# Design review: an antibody Fv against a Sphingobium transglutaminase family protein

The target is a transglutaminase family protein from Sphingobium, possibly a single domain of it: MIGERIWVRVGSELRVDYHATVSINRILDDCLALPAIPPNQLPGETVQYLMPSRYCPSDQFHSFVCAEFDSLEGEQKVIAMRDWVHGHLSYVPGASTSDTTAADTFIRRQGICRDYAHVLITLVRAAGIPARIASVYALGVEPQDFHAVAEVFLGGEWHLIDATGMAQEAAMAKIGVGRDAADVAFLTAYGRAVLNNQTVEVAAAP

The starting Fv, numbered sequentially along each chain, is: VH: EVQLQESGPSLVKPSQTLSLTCSVTGDKDRFAIWNWIRKFPGNKLEYMGYIFSIRFFGYNPSLESRISITRDTSKNQYYLQLNSVTTEDTATYFCARTEGKDLKLYWGQGTTLTVSS VL: QAVVTQESALTTSPGETVTLTCRSSTGAVTEANSANWVQEKPDHLFTGLIGGTSDRIPGVPARFSGSLIGDKAALTITGAQTEDEAIYFCALLYGNPWVFGGGTKLTVL

All structures and binding effects described here come from computation rather than measurement.

1. Heavy-chain F56I changes a CDR-H2 residue that packs against target Phe61, Ala103, Phe106 and Ile107. On the predictions, I'd call F56I a winner for binding, and it becomes the current lead. Ile56 keeps Phe61 and Ile107, gives up Ala103 and Phe106, and reaches Gln60. Nearby, heavy-chain Phe52 now touches target Ile107, and heavy-chain Arg55 touches target Gln60. The smaller, branched side chain may let the loop settle better against these helices while keeping the contact hydrophobic.

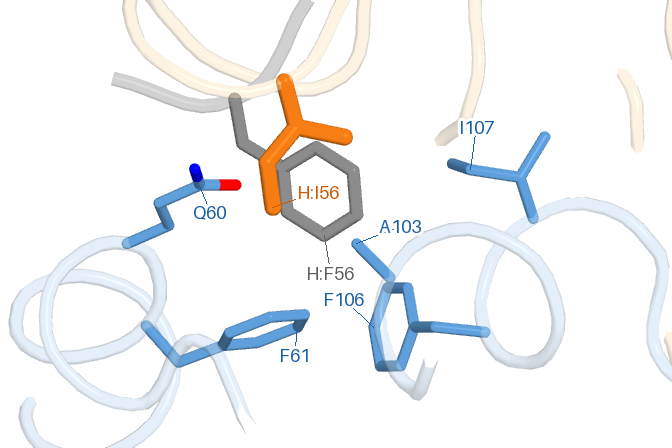
Heavy-chain F56I beside target Gln60, Phe61, Ala103, Phe106 and Ile107, with the old side chain gray, the new one orange and target residues blue. Dashes in these pictures mark polar contacts in a single prediction; the text counts only contacts that most of the models share.

2. Light-chain N96T replaces a CDR-L3 asparagine that only grazes target Arg108. The takeaway is that predicted binding holds steady, and the current lead stays. Thr96 makes no lasting contact with the target, which suggests that the asparagine contributes little.

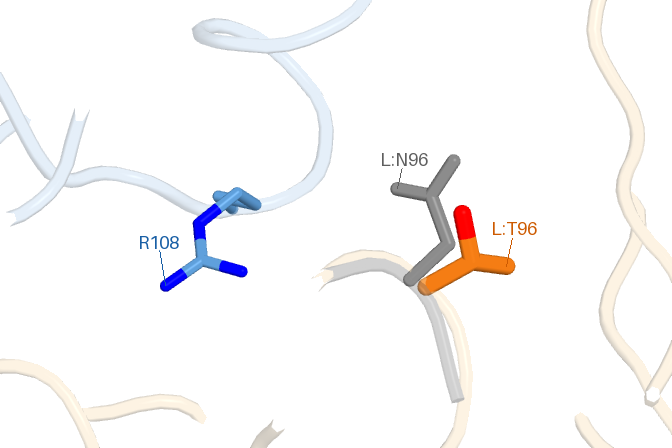
Light-chain N96T near target Arg108.

3. Heavy-chain R55G/L103D alters two loops. Arg55 in CDR-H2 forms a salt bridge with target Asp59 and rests on Gln60, while Leu103 in CDR-H3 lies against target Arg108 and Arg109. Should this pair be adopted, the target is expected to be held far more weakly, so it is dropped. The variant cannot be placed reliably on the target, leaving its contacts unknown. Glycine removes the charge pairing, and aspartate, though opposite in charge to the target arginines, is a poor replacement for a leucine's nonpolar surface. Either change, or both, could be responsible.

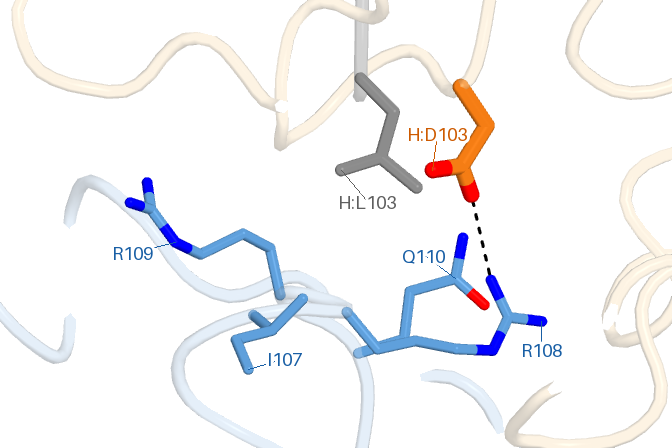
Heavy-chain L103D with target Ile107, Arg108, Arg109 and Gln110.

4. Light-chain A32L enlarges a CDR-L1 residue that touches target Ala95. The variant's affinity is estimated to be close to that of the current lead, which is retained. Leu32 extends along the target loop to Val92 and Gly94 as well as Ala95, and its backbone hydrogen-bonds to target Arg108. Heavy-chain Phe31 also moves from target Ser63 and Ala67 toward Glu68, Phe69 and Trp84. The added contacts bring no evident gain, perhaps because the target loop is too exposed to bury a leucine well.

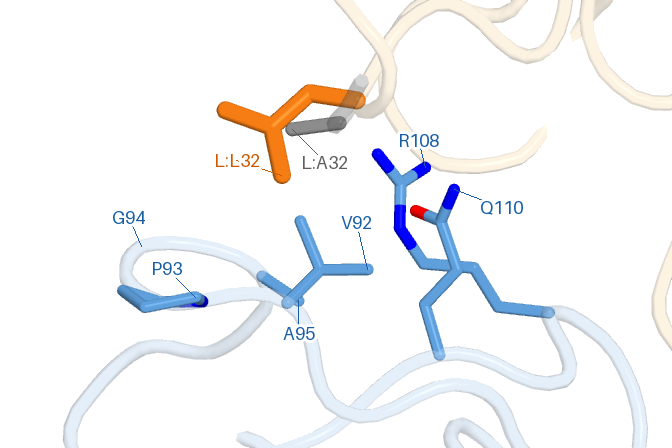
Light-chain A32L with target Val92, Pro93, Gly94, Ala95, Arg108 and Gln110.

5. Light-chain S34P acts on a CDR-L1 serine that brushes target Gln110. Following S34P, the Fv is modelled to bind about as strongly as before, and the substitution is not kept. Pro34 packs against Gln110, heavy-chain Phe31 again shifts toward target Glu68, and heavy-chain Phe52 loses target Ile107. The loop appears to accept proline's backbone constraint without profiting from it.

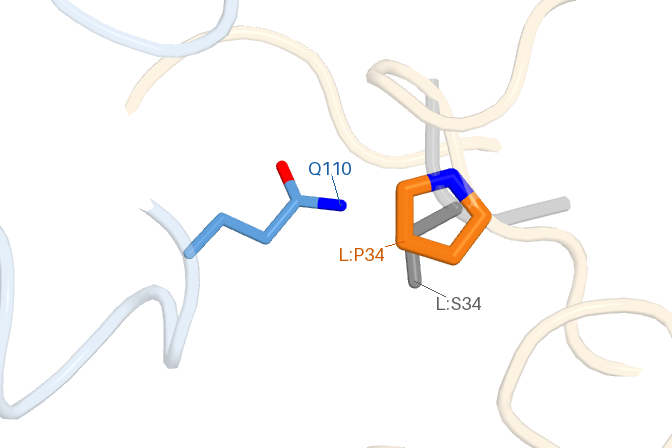
Light-chain S34P next to target Gln110.

6. Heavy-chain Y50S/I56F changes two CDR-H2 residues: Tyr50, which packs on target Ile107, and Ile56, which meets target Gln60, Phe61 and Ile107. This variant is annotated as affinity-lowering in the prediction and is set aside. Ser50 loses steady contact with the target, while the restored Phe56 adds Phe106 to the isoleucine's partners. A salt bridge gained between heavy-chain Arg30 and target Glu68 does not rescue it. Variant 1 already favors isoleucine at position 56, so the reversion probably explains some of the loss. Removing the tyrosine ring from Ile107 may add to it.

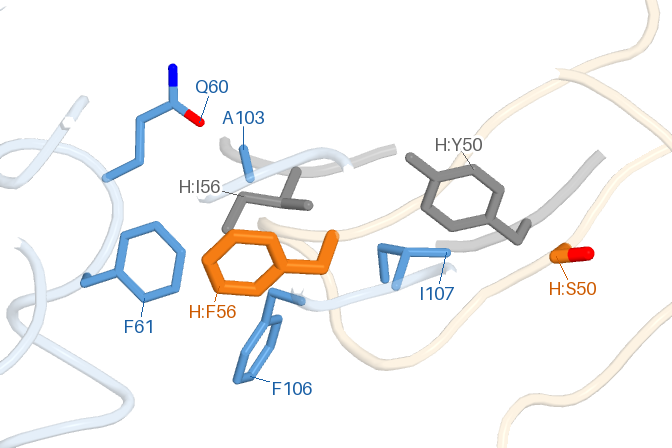
Heavy-chain Y50S/I56F with target Gln60, Phe61, Ala103, Phe106 and Ile107.

7. Heavy-chain I33S puts a small polar residue in place of a CDR-H1 isoleucine that also packs on target Ile107. I'd call I33S neutral for predicted binding, and the current lead is unchanged. Ser33 has no stable target contact, while heavy-chain Arg30 gains a salt bridge to target Glu68. That pairing may offset the loss, or heavy-chain Tyr50 and Ile56 may cover Ile107 well enough.

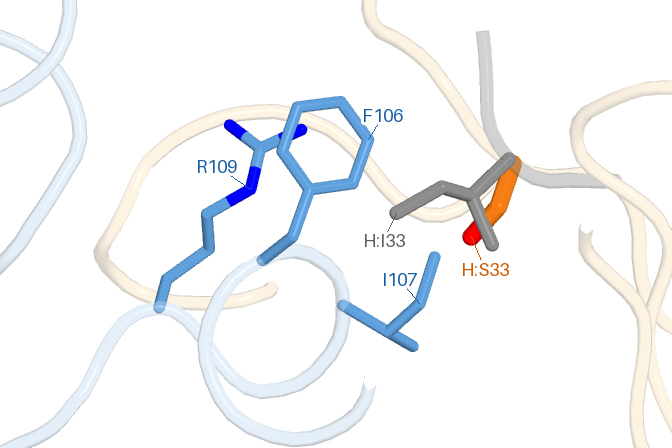
Heavy-chain I33S near target Phe106, Ile107 and Arg109.

8. Heavy-chain S53W/I54D changes adjacent CDR-H2 residues. Ser53 only just reaches target Gln60, and Ile54 has no consistent contact. Here the takeaway is that computed binding improves, and this variant becomes the current lead. Trp53 lies along target Ser63, Phe64 and Ala67 and hydrogen-bonds to Ser63, which Asp54 merely skims. Heavy-chain Phe31 leaves Ser63 and Ala67 for target Phe69 and Trp84. Tryptophan plausibly suits this helix face because its broad ring covers small side chains and a phenylalanine while offering a hydrogen-bond donor. Neither substitution is tested alone, however, so the credit belongs to the pair.

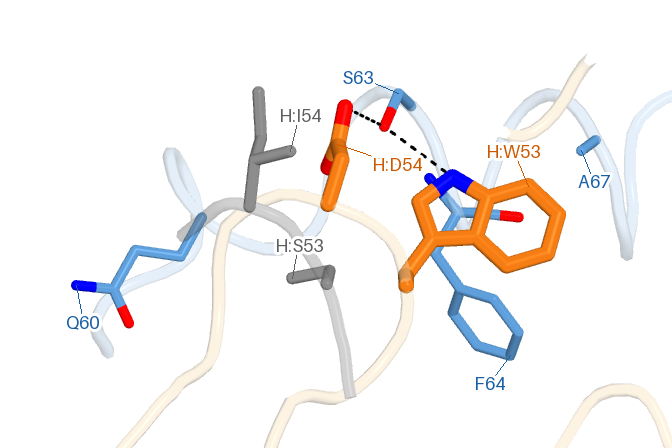
Heavy-chain S53W/I54D with target Gln60, Ser63, Phe64 and Ala67.

9. Heavy-chain F52E introduces a charge where a CDR-H2 ring packs against target Phe64 and Phe106. With F52E adopted, the target would be held much more weakly according to the prediction, so Phe52 stays. Glu52 touches Phe106 and Ile107 but loses Phe64, and the Fv shifts on the target. The hydrogen bond from heavy-chain Trp53 to target Ser63 goes too, as does the packing of heavy-chain Arg30 and Phe31 on target Glu68 and Phe69, respectively. The likely cause is the cost of removing water from a carboxylate in a hydrophobic patch, together with the lost aromatic packing.

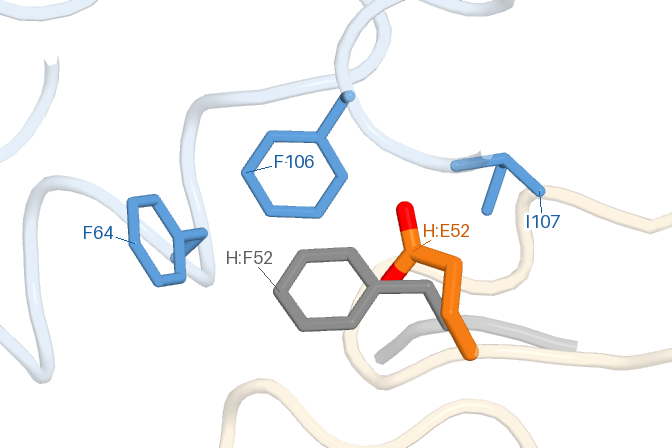
Heavy-chain F52E with target Phe64, Phe106 and Ile107.

10. Light-chain L93M swaps a CDR-L3 leucine that rests against target Arg108. Its estimated affinity is about level with that of the current lead, and it is not carried forward. Met93 makes the same contact, so either nonpolar side chain seems able to lie along the arginine.

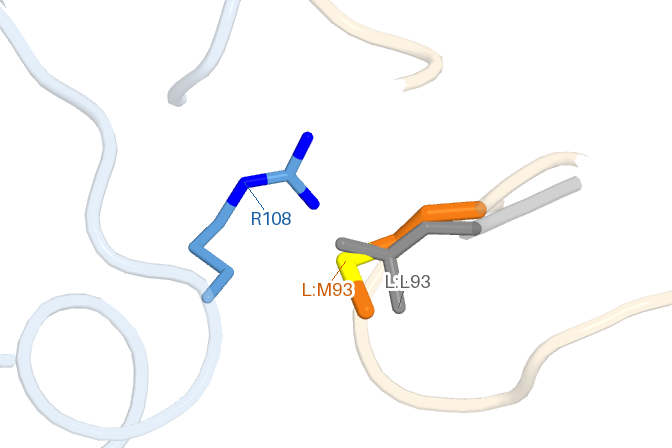
Light-chain L93M beside target Arg108.

11. Heavy-chain Y50V/K101H changes Tyr50, which contacts target Ile107, and CDR-H3 Lys101, which packs on target His88 and Leu89. After these substitutions, the Fv is predicted to bind more weakly, and the current lead stands. Val50 still touches Ile107. His101 keeps the lysine's partners and adds hydrogen bonds to target Ser90 and the backbone of Gly87 and His88. Heavy-chain Phe31, meanwhile, trades target Phe69 and Phe106 for His88. The new hydrogen bonds may not repay that disturbance or the smaller side chain at position 50, but the contacts do not settle which substitution is costly.

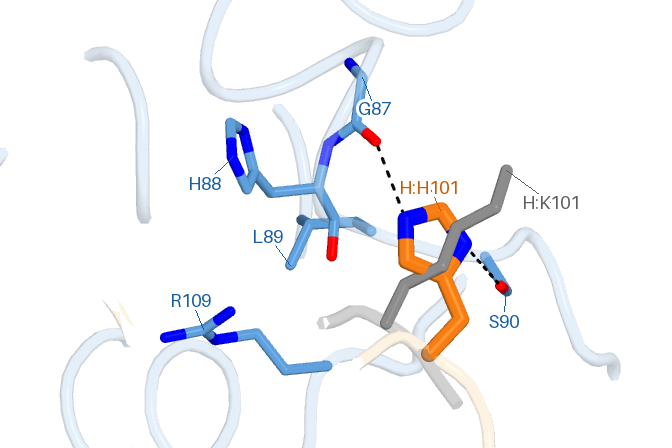
Heavy-chain K101H with target Gly87, His88, Leu89, Ser90 and Arg109.

12. Light-chain A35P/L93M combines a change at CDR-L1 Ala35, which makes no regular target contact, with the replacement of Leu93 beside target Arg108. The prediction marks this variant as affinity-preserving, and neither substitution is kept. Pro35 stays clear of the target, and Met93 again packs on Arg108. Since L93M alone is neutral in variant 10, the proline appears to make little difference either.

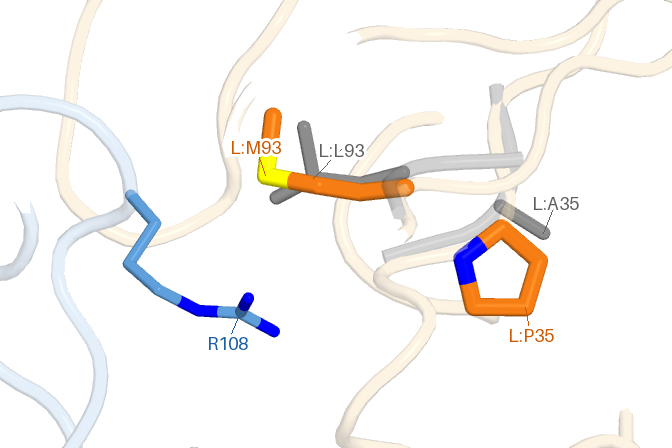
Light-chain A35P/L93M with target Arg108.

13. Heavy-chain F52D places aspartate at the position that packs on target Phe64 and Phe106. I'd call F52D a heavy loser for predicted binding, and it is discarded. The Fv takes a different pose, in which Asp52 forms a salt bridge with target Arg82. As with glutamate, the hydrophobic patch seems unable to accommodate an acid, and the new salt bridge evidently does not make up for the original fit.

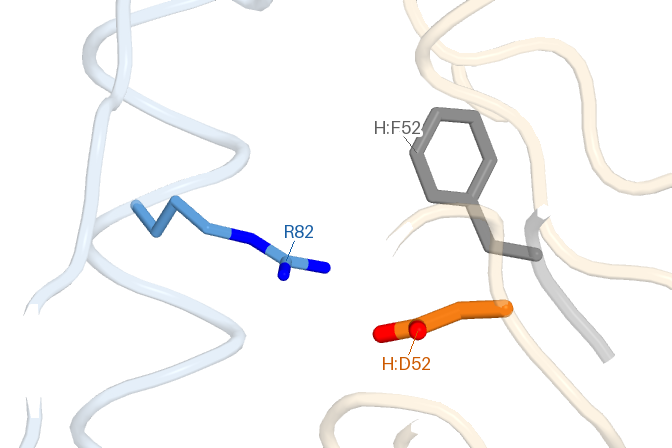
Heavy-chain F52D and target Arg82, with the previous binder laid onto the variant's pose.

14. Light-chain S34R puts a long, charged side chain at the serine that lightly touches target Gln110. The takeaway for S34R is that modelled binding stays level, so the current lead remains. Arg34 packs on Gln110. The backbone hydrogen bond to Gln110 passes from light-chain Glu31 to Ala32, which loses its own bond to target Arg108. As with proline, closer contact with this polar loop residue seems to add little.

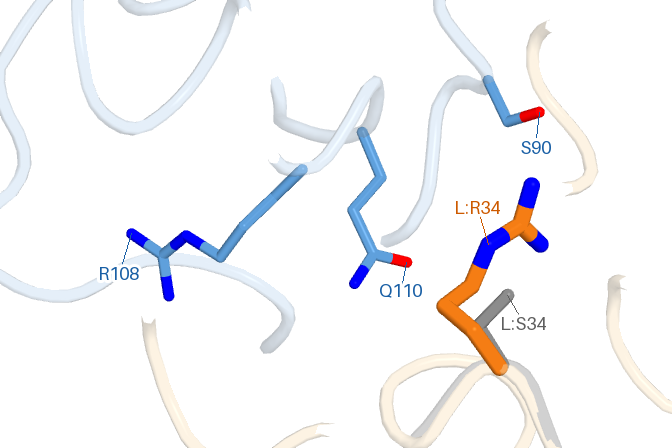
Light-chain S34R with target Ser90, Arg108 and Gln110.

The best design overall is variant 8, carrying heavy-chain S53W/I54D/F56I and an unchanged light chain. It is predicted to bind far better than the starting Fv, with a confidently modelled interface.

Its sequence is: VH: EVQLQESGPSLVKPSQTLSLTCSVTGDKDRFAIWNWIRKFPGNKLEYMGYIFWDRIFGYNPSLESRISITRDTSKNQYYLQLNSVTTEDTATYFCARTEGKDLKLYWGQGTTLTVSS VL: QAVVTQESALTTSPGETVTLTCRSSTGAVTEANSANWVQEKPDHLFTGLIGGTSDRIPGVPARFSGSLIGDKAALTITGAQTEDEAIYFCALLYGNPWVFGGGTKLTVL

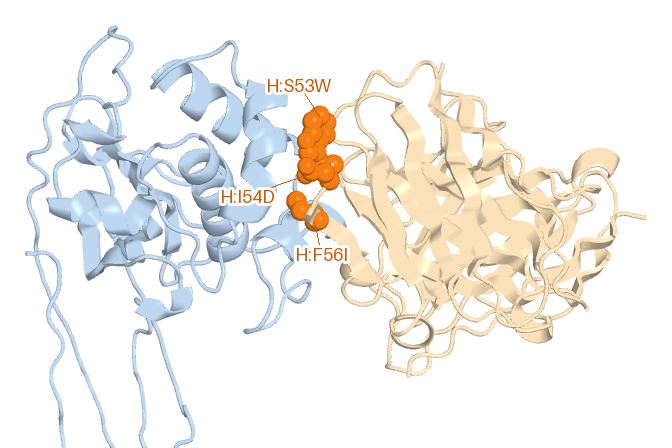
The final complex, with the target pale blue, the Fv pale orange and the side chains that differ from the start shown as orange spheres.

The predictions favor a binder that covers the target's hydrophobic helical surface, around Phe61, Phe64, Phe106 and Ile107, with well-fitted nonpolar side chains. On the heavy chain, that means phenylalanine at 52, isoleucine rather than phenylalanine at 56, and Trp53, together with Asp54, over target Ser63 to Ala67. Heavy-chain Phe31 extends the aromatic packing to target Phe69 and Trp84, and heavy-chain Arg30 pairs with target Glu68, though neither is varied here.

Acidic residues at heavy-chain 52 are the clearest thing to avoid. Heavy-chain Tyr50, Arg55, Lys101 and Leu103 are prudent to keep, although each is replaced only in a double substitution. Heavy-chain 33 tolerates serine, and light-chain 32, 34, 35, 93 and 96 accept the substitutions tried with no predicted gain. Extra contacts along the target's loops do not by themselves improve computed binding, and the gains come from the fit of CDR-H2 against the helices.